Client: The target is a cold-shock domain family protein from Enterococcus.

Target sequence: MKTGTVKSFNHKRGYGFIIAEDGSEIFVHQTGICMPGFRKLLEGQAVEYETAEYEGRTKAVNVTVIE

Starting nanobody: QVQLQESGGGLVQPGGSLRLSCAASGFTFSDDAMYWVRQAPEKGLEWVSTILSKTGQGYYKDSVKGRFTVSRDNAKNTLYLQMNSLKPEDAAQYYCAKRDEERYPYSRRPNNFDYRGQGTQVTVSS

Modelled complex:
């Protein structure tokens, strides 16, 4: 489990990016958000997440907002 | 066309302070996250700080946390880096940078800096 910060989330397109601890930015699709209700992220939210590899690309999965 | 111009570098003693500025033009500054990166001799680019576009929240490399503060003035299209308690290892050419936010999501590399300015030199000597 890793921690990061939401850089951006495009609500219409259903994707965004998370700032990792090393400053890299990791793609997140709305289907990778594990929260009840609306699967949306807001700029500046702290999150926990895991990484998965798909077609040679790293994406965030199991993303949850932390307080 | 994107243009970024850094200023405010100089020579300081260890423990000293500098404030870097970056004048931005050619894009809607208030819509984009902005970045500070640096390059010491014989090293690659090193990420220093990110500042978010809407909240203005700053995020920092661990080695500069508590010493550096990133800020922005969206009305003046200007990015700042306040550097306090400078150490010899902070000596580098400092660049402001941004990423190209227009891309297809499935092919995008999330860790990329597409634009940077000419840089401003920070030298820390005893």
């Amino acid at each position: 489990m890793k921690t990061g910060t939401v850089k951006s989330f495009n609500h219409k397109r259903g994707y965004g990016f998370i700032i990792a601890e090393d400053g890299s930015e990791i793609f997140v699709h709305q289907t990778g958000i594990c929260m009840p209700g609306f699967r949306k992220l807001l700029e500046g939210q702290a999150v926990e997440y895991e990484t998965a590899e798909y077609e040679g690309r790293t994406k965030a999965v199991n993303v949850t907002v932390i307080e | 066309q994107v243009q970024l111009q850094e200023s405010g570098g100089g020579l300081v003693q260890p423990g000293g302070s500098l404030r870097l500025s970056c004048a931005a033009s050619g894009f809607t500054f208030s819509d984009d996250a902005m970045y500070w990166v640096r390059q010491a001799p014989e090293k690659g680019l090193e990420w220093v700080s990110t500042i978010l576009s809407k909240t203005g929240q700053g995020y920092y490399k661990d080695s500069v946390k508590g010493r550096f503060t990133v800020s922005r003035d969206n009305a003046k299209n200007t990015l700042y880096l306040q550097m306090n308690s400078l150490k010899p290892e902070d000596a580098a050419q400092y660049y402001c940078a941004k990423r190209d936010e227009e891309r297809y999501p499935y092919s995008r590399r999330p860790n990329n800096f597409d634009y940077r300015g000419q840089g401003t030199q920070v030298t820390v000597s005893s």

Consultant: Every structure and binding effect discussed here is computed, not measured.

Client: With each chain numbered sequentially, the first candidate is R109G in the binder. Does it lose affinity for the target?

Consultant: No, it gains predicted affinity and becomes the current lead. Arg109, in CDR3, has no steady partner, and glycine only grazes target Ser24. The benefit may come from the loop resettling: binder Glu101 gains a hydrogen bond to target Ser8 and replaces binder Arg108 against target Phe17, while binder Glu102 forms a salt bridge with target Arg13.

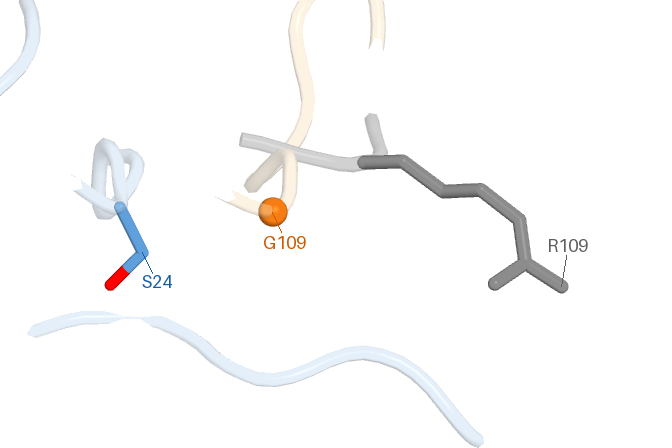
R109G near target Ser24, with the old side chain gray, the new residue orange and target residues blue. These views use one predicted model apiece and draw its polar contacts as dashes; a bond that most other predictions lack is treated as absent in the text.

Client: After L52Y/R99G, does the binder hold the target more or less avidly?

Consultant: Far less avidly, the predictions suggest. In the current lead, CDR2's Leu52 rests against target Lys7 and Glu43, and CDR3's Arg99 forms a salt bridge with target Glu25. The candidate cannot be placed reliably on the target, so its contacts are unknown, and neither edit can be blamed alone.

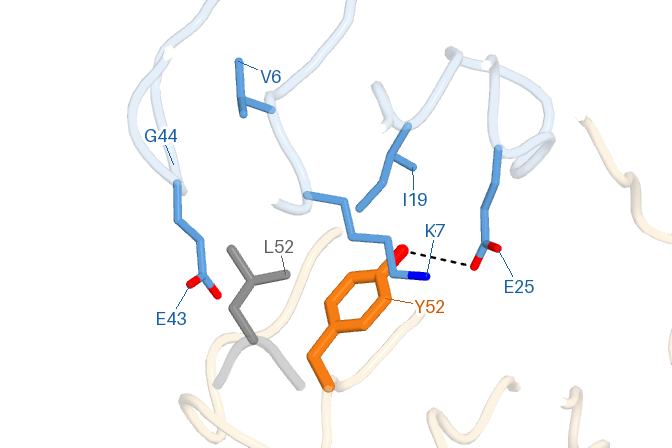
L52Y among target Lys7, Ile19, Glu25 and Glu43.

Client: Suppose I claim that A33I binds better than the current lead. Do you agree?

Consultant: I disagree; it is predicted to bind far worse. Both alanine and isoleucine at this CDR1 position lie against target Lys7, so the contacts don't explain the drop. Perhaps there is too little room for a branched side chain.

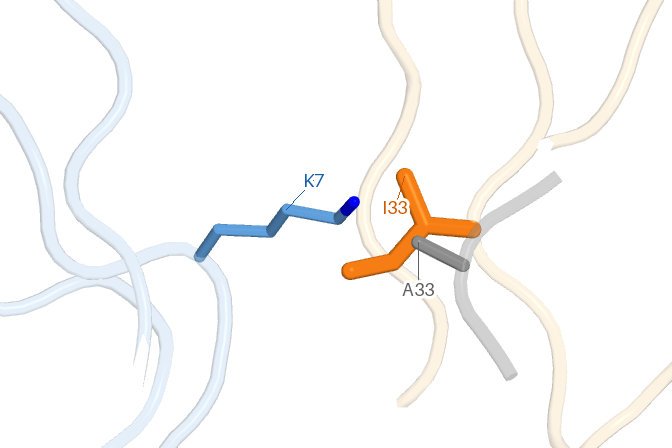
A33I beside target Lys7.

Client: Does R99Y make the binder less effective?

Consultant: Yes, modelled binding is weaker. Tyrosine still leans on target Glu25 but cannot replace arginine's salt bridge, which suggests that the positive charge matters. Binder Glu101 also loses its hold on target Ser8 and Phe17.

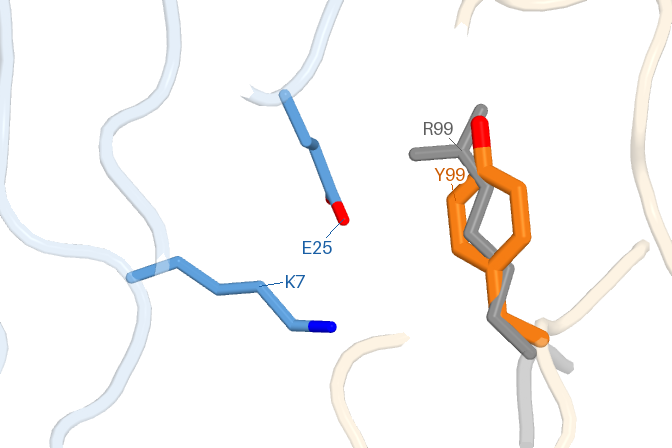
R99Y with target Lys7 and Glu25.

Client: Does the E102M/Y106D candidate lose affinity?

Consultant: Yes, predicted affinity falls. In CDR3, Met102 gives up the salt bridge to target Arg13, while Asp106 keeps tyrosine's contact with target Arg57 and adds a salt bridge to it. Binder Glu101 again leaves target Ser8 and Phe17. The new charge pairing apparently fails to cover the losses, though the edits' effects cannot be separated.

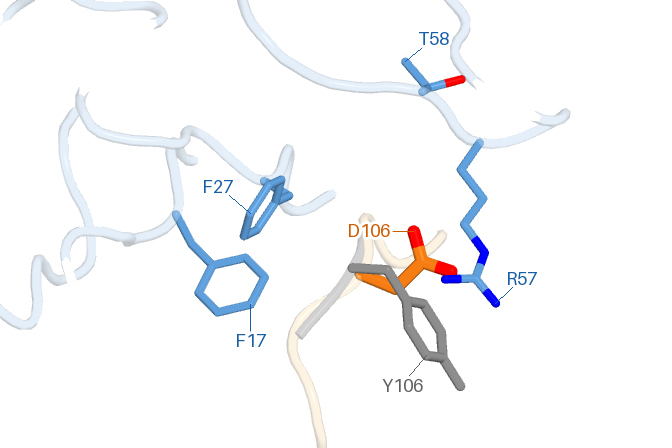
Y106D with target Phe17, Phe27, Arg57 and Thr58.

Client: With L52Y/Y106Q, is binding tighter or looser?

Consultant: Much looser, by prediction. The edits replace the leucine against target Lys7 and Glu43 and the tyrosine against target Arg57, and no trustworthy bound arrangement emerges. Both candidates containing L52Y fare badly, hinting that the ring is too bulky, but neither isolates it.

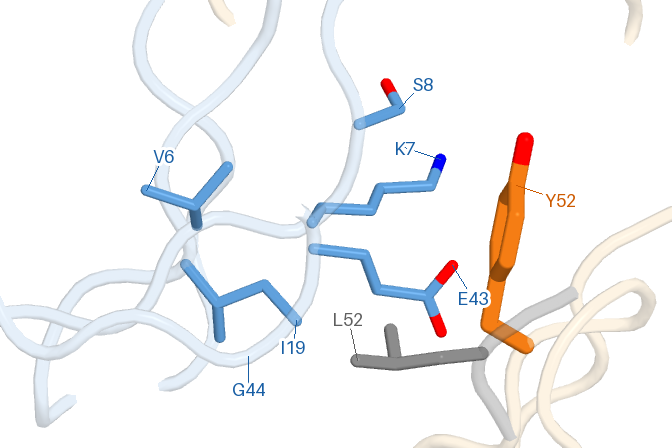
L52Y with target Lys7, Ser8, Ile19 and Glu43.

Client: Agree or disagree: R108G is a better binder than the current lead?

Consultant: Disagree; computed binding is far worse. Binder Arg108 makes a backbone-to-backbone hydrogen bond with Glu25, in a target strand, whereas glycine keeps no lasting contact. Glycine has the same backbone groups, so its flexibility may be what undoes the pairing. The hydrogen bond from binder Ser53 to target Glu43 also goes.

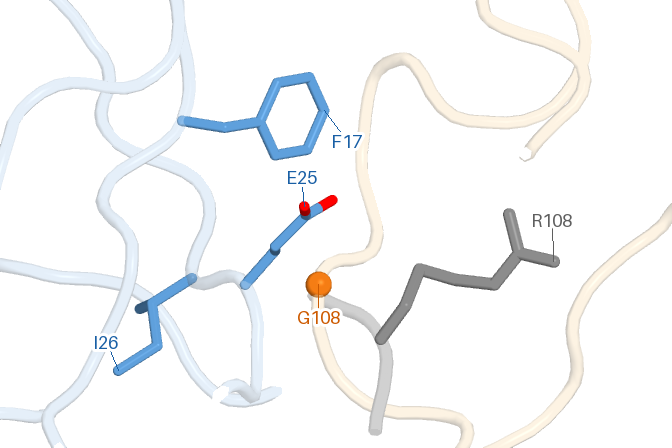
R108G near target Phe17, Glu25 and Ile26.

Client: Does Y59W/R108H render the binder less effective?

Consultant: No, it is predicted to be about equally effective, so the current lead stays. In CDR2, tryptophan covers target Thr5 and Ile19 as tyrosine does. His108 preserves the backbone bond to target Glu25, so that bond evidently doesn't require arginine.

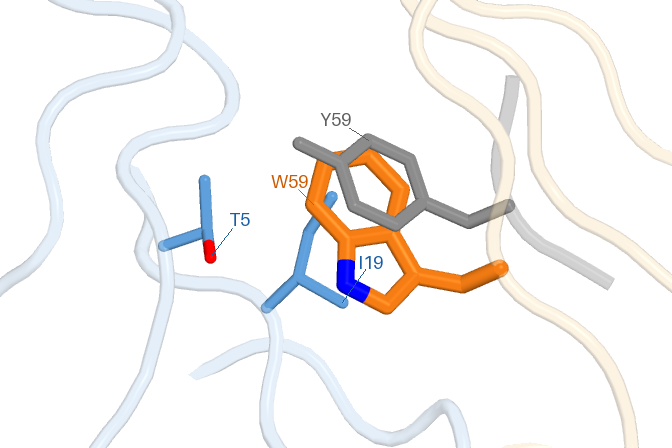
Y59W with target Thr5 and Ile19.

Client: Does P105G cost affinity?

Consultant: No, predicted affinity rises, and this becomes the current lead. Proline's contact with target Tyr15 gives way to glycine's light touch on target Phe27 and Arg57. A freer CDR3 may let its other residues settle better: binder Arg99 gains a hydrogen bond to the backbone of target Gly23, and binder Glu102 bonds to target Ser8 and takes over from its neighbour Glu101 in the salt bridge to target Lys7.

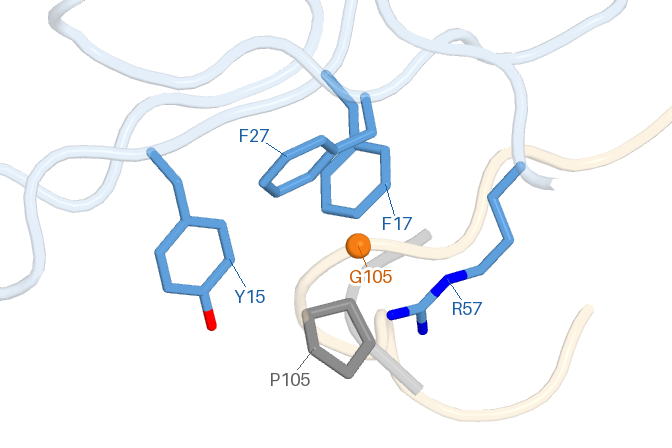
P105G among target Tyr15, Phe17, Phe27 and Arg57.

Client: After Y59E/E102D, does it bind more or less avidly?

Consultant: More avidly, according to the predictions, and both edits join the current lead. Glu59 gives up tyrosine's contact with target Ile19 but adds a hydrogen bond to target Thr5, while binder Tyr35 and Thr50 now meet that isoleucine. The shorter Asp102 retains glutamate's contacts with target Lys7, Ser8 and Phe17, despite sitting near the like charge of target Glu25. Neither edit can take sole credit.

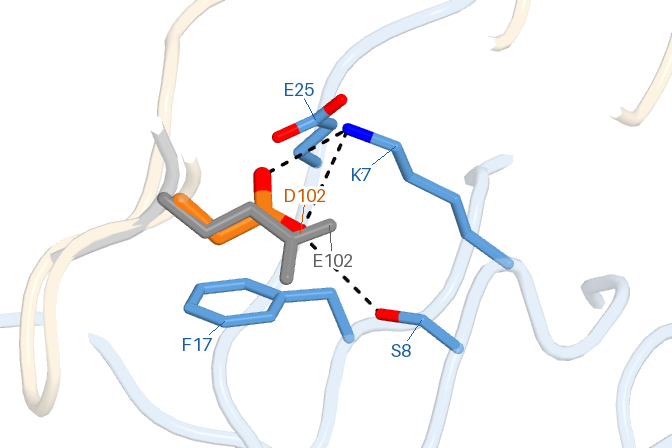
E102D with target Lys7, Ser8, Phe17 and Glu25.

Client: Would you agree that S107D improves on the current lead?

Consultant: No, it is expected to bind worse. CDR3's Ser107 nestles against target Ile26 and hydrogen-bonds to the backbone of target Phe27 and Thr58. Aspartate merely brushes them, probably because a larger, charged group cannot stand in for a small hydroxyl so close to the backbone.

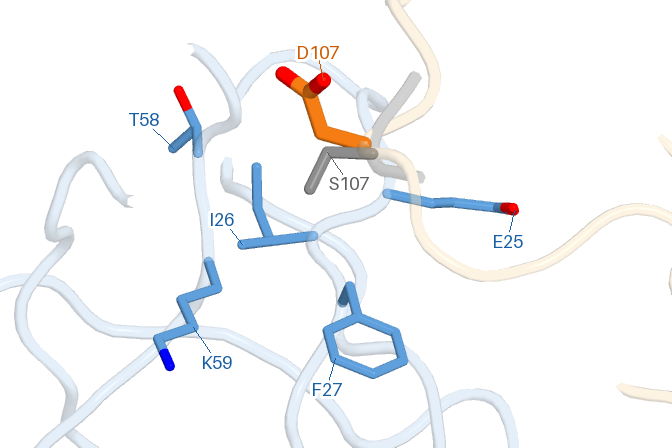
S107D with target Glu25, Ile26, Phe27 and Thr58.

Client: Is the binder less effective with G56K?

Consultant: No, modelled binding is about equal, and the edit is not kept. Glycine and lysine alike only skim target Glu43 from this CDR2 position, so the added charge finds no firm partner.

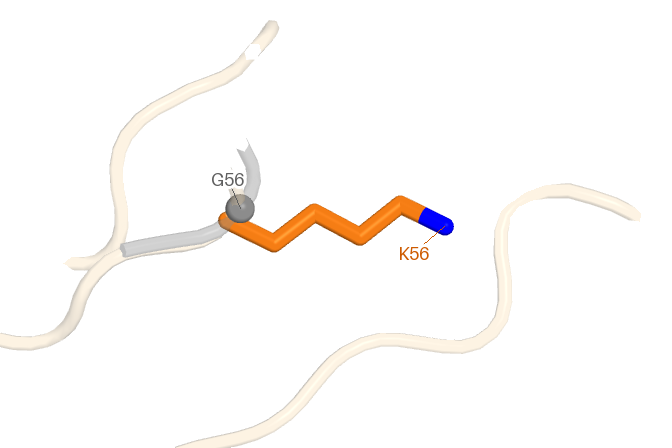
G56K, with no target residue near enough to be drawn.

Client: Does the E59D candidate lose affinity?

Consultant: No, predicted affinity is preserved, though the current lead keeps Glu59. Aspartate no longer presses against target Thr5 but still hydrogen-bonds to it, so either acid appears to serve.

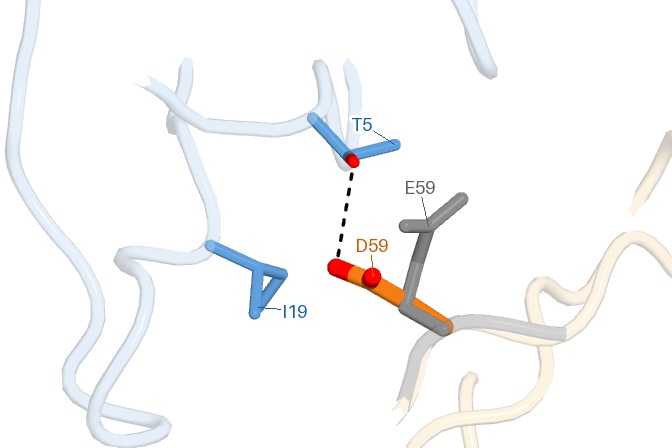
E59D with target Thr5 and Ile19.

Client: After R99T, is binding stronger or weaker?

Consultant: Weaker, it seems from the prediction. Threonine scarcely reaches target Lys7 and Glu25, losing arginine's salt bridge to the latter and its bond to the backbone of target Gly23. Binder Arg108 picks up a salt bridge to target Glu25, apparently without compensating. Like R99Y, this points to a need for a long, positive side chain at 99.

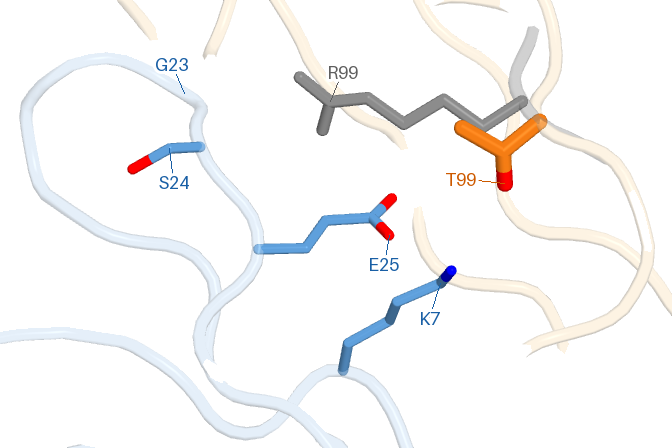
R99T with target Lys7, Gly23, Ser24 and Glu25.

Client: Take the claim that R108V binds better than the current lead. Agree or disagree?

Consultant: Disagree; predicted binding is about equal, and Arg108 stays. Valine keeps both the backbone bond and the close contact with target Glu25. With histidine and valine tolerated but glycine not, the side chain's likely job is to steady the backbone.

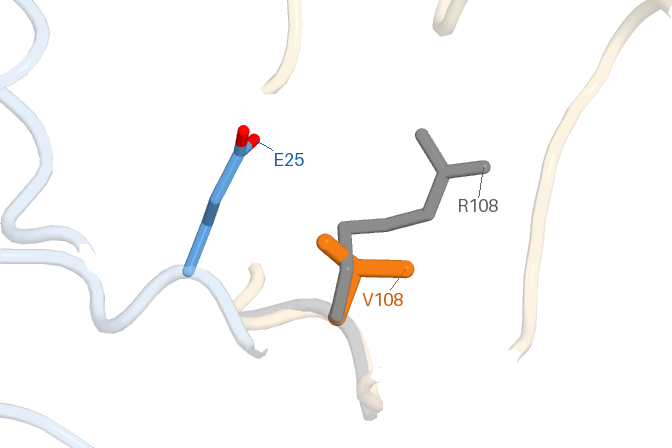
R108V beside target Glu25.

Client: Does Y35F make binding less effective?

Consultant: No, computed binding is much the same, and Tyr35 stays. At this CDR1 position, phenylalanine loses the hydrogen bond to target Glu25 but still lies against target Ile19. The hydroxyl seems to add little.

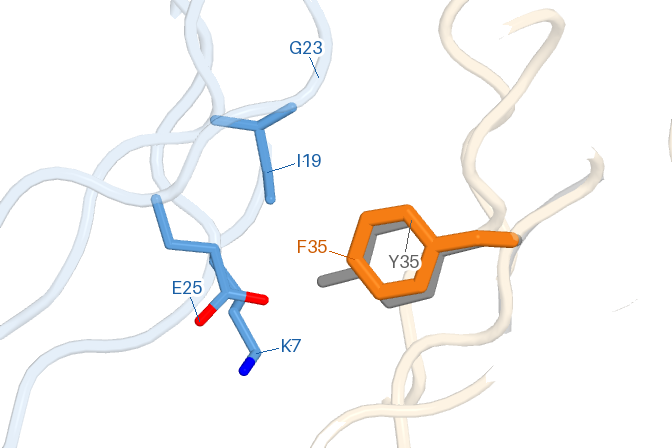
Y35F with target Lys7, Ile19, Gly23 and Glu25.

Client: Which design is best overall?

Consultant: The one carrying Y59E/E102D/P105G/R109G. It is predicted to bind far better than the starting nanobody, with moderate confidence in the modelled interface.

Final sequence: QVQLQESGGGLVQPGGSLRLSCAASGFTFSDDAMYWVRQAPEKGLEWVSTILSKTGQGEYKDSVKGRFTVSRDNAKNTLYLQMNSLKPEDAAQYYCAKRDEDRYGYSRGPNNFDYRGQGTQVTVSS

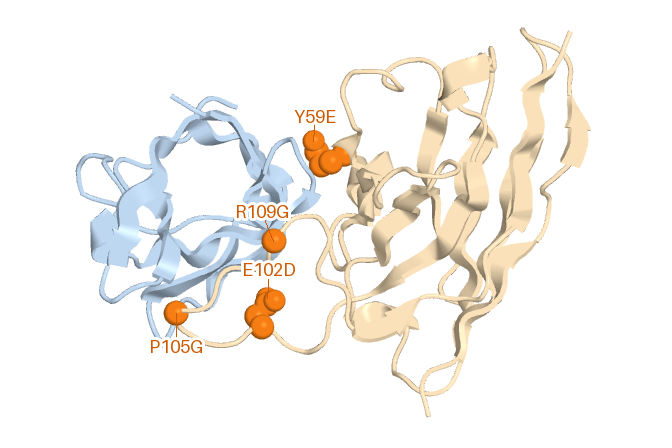
The whole final complex, with the target pale blue, the binder pale orange and side chains that differ from the start as orange spheres.

Client: What does this target want from a binder?

Consultant: In CDR3, the predictions favor arginine at 99 to pair with target Glu25, an acid at 102 for target Lys7 and Ser8, and a small hydroxyl at 107 against the target's backbone. Position 108 accepts arginine, histidine or valine, each keeping the backbone bond to target Glu25. Binder Tyr104 meets target Tyr15, Phe27 and His29, though no edit tests it.

In CDR2, the favored design sets Leu52 against target Lys7 and Glu43, bonds residues 53 to 55 to that glutamate, and offers target Thr5 an acid at 59. In CDR1, it has a small residue at 33 and an aromatic ring at 35.

The predictions favor glycine at 105 and 109 but strongly disfavor it at 108. They also argue against isoleucine at 33, aspartate at 107, removing the charge at 99 and, less certainly, tyrosine at 52.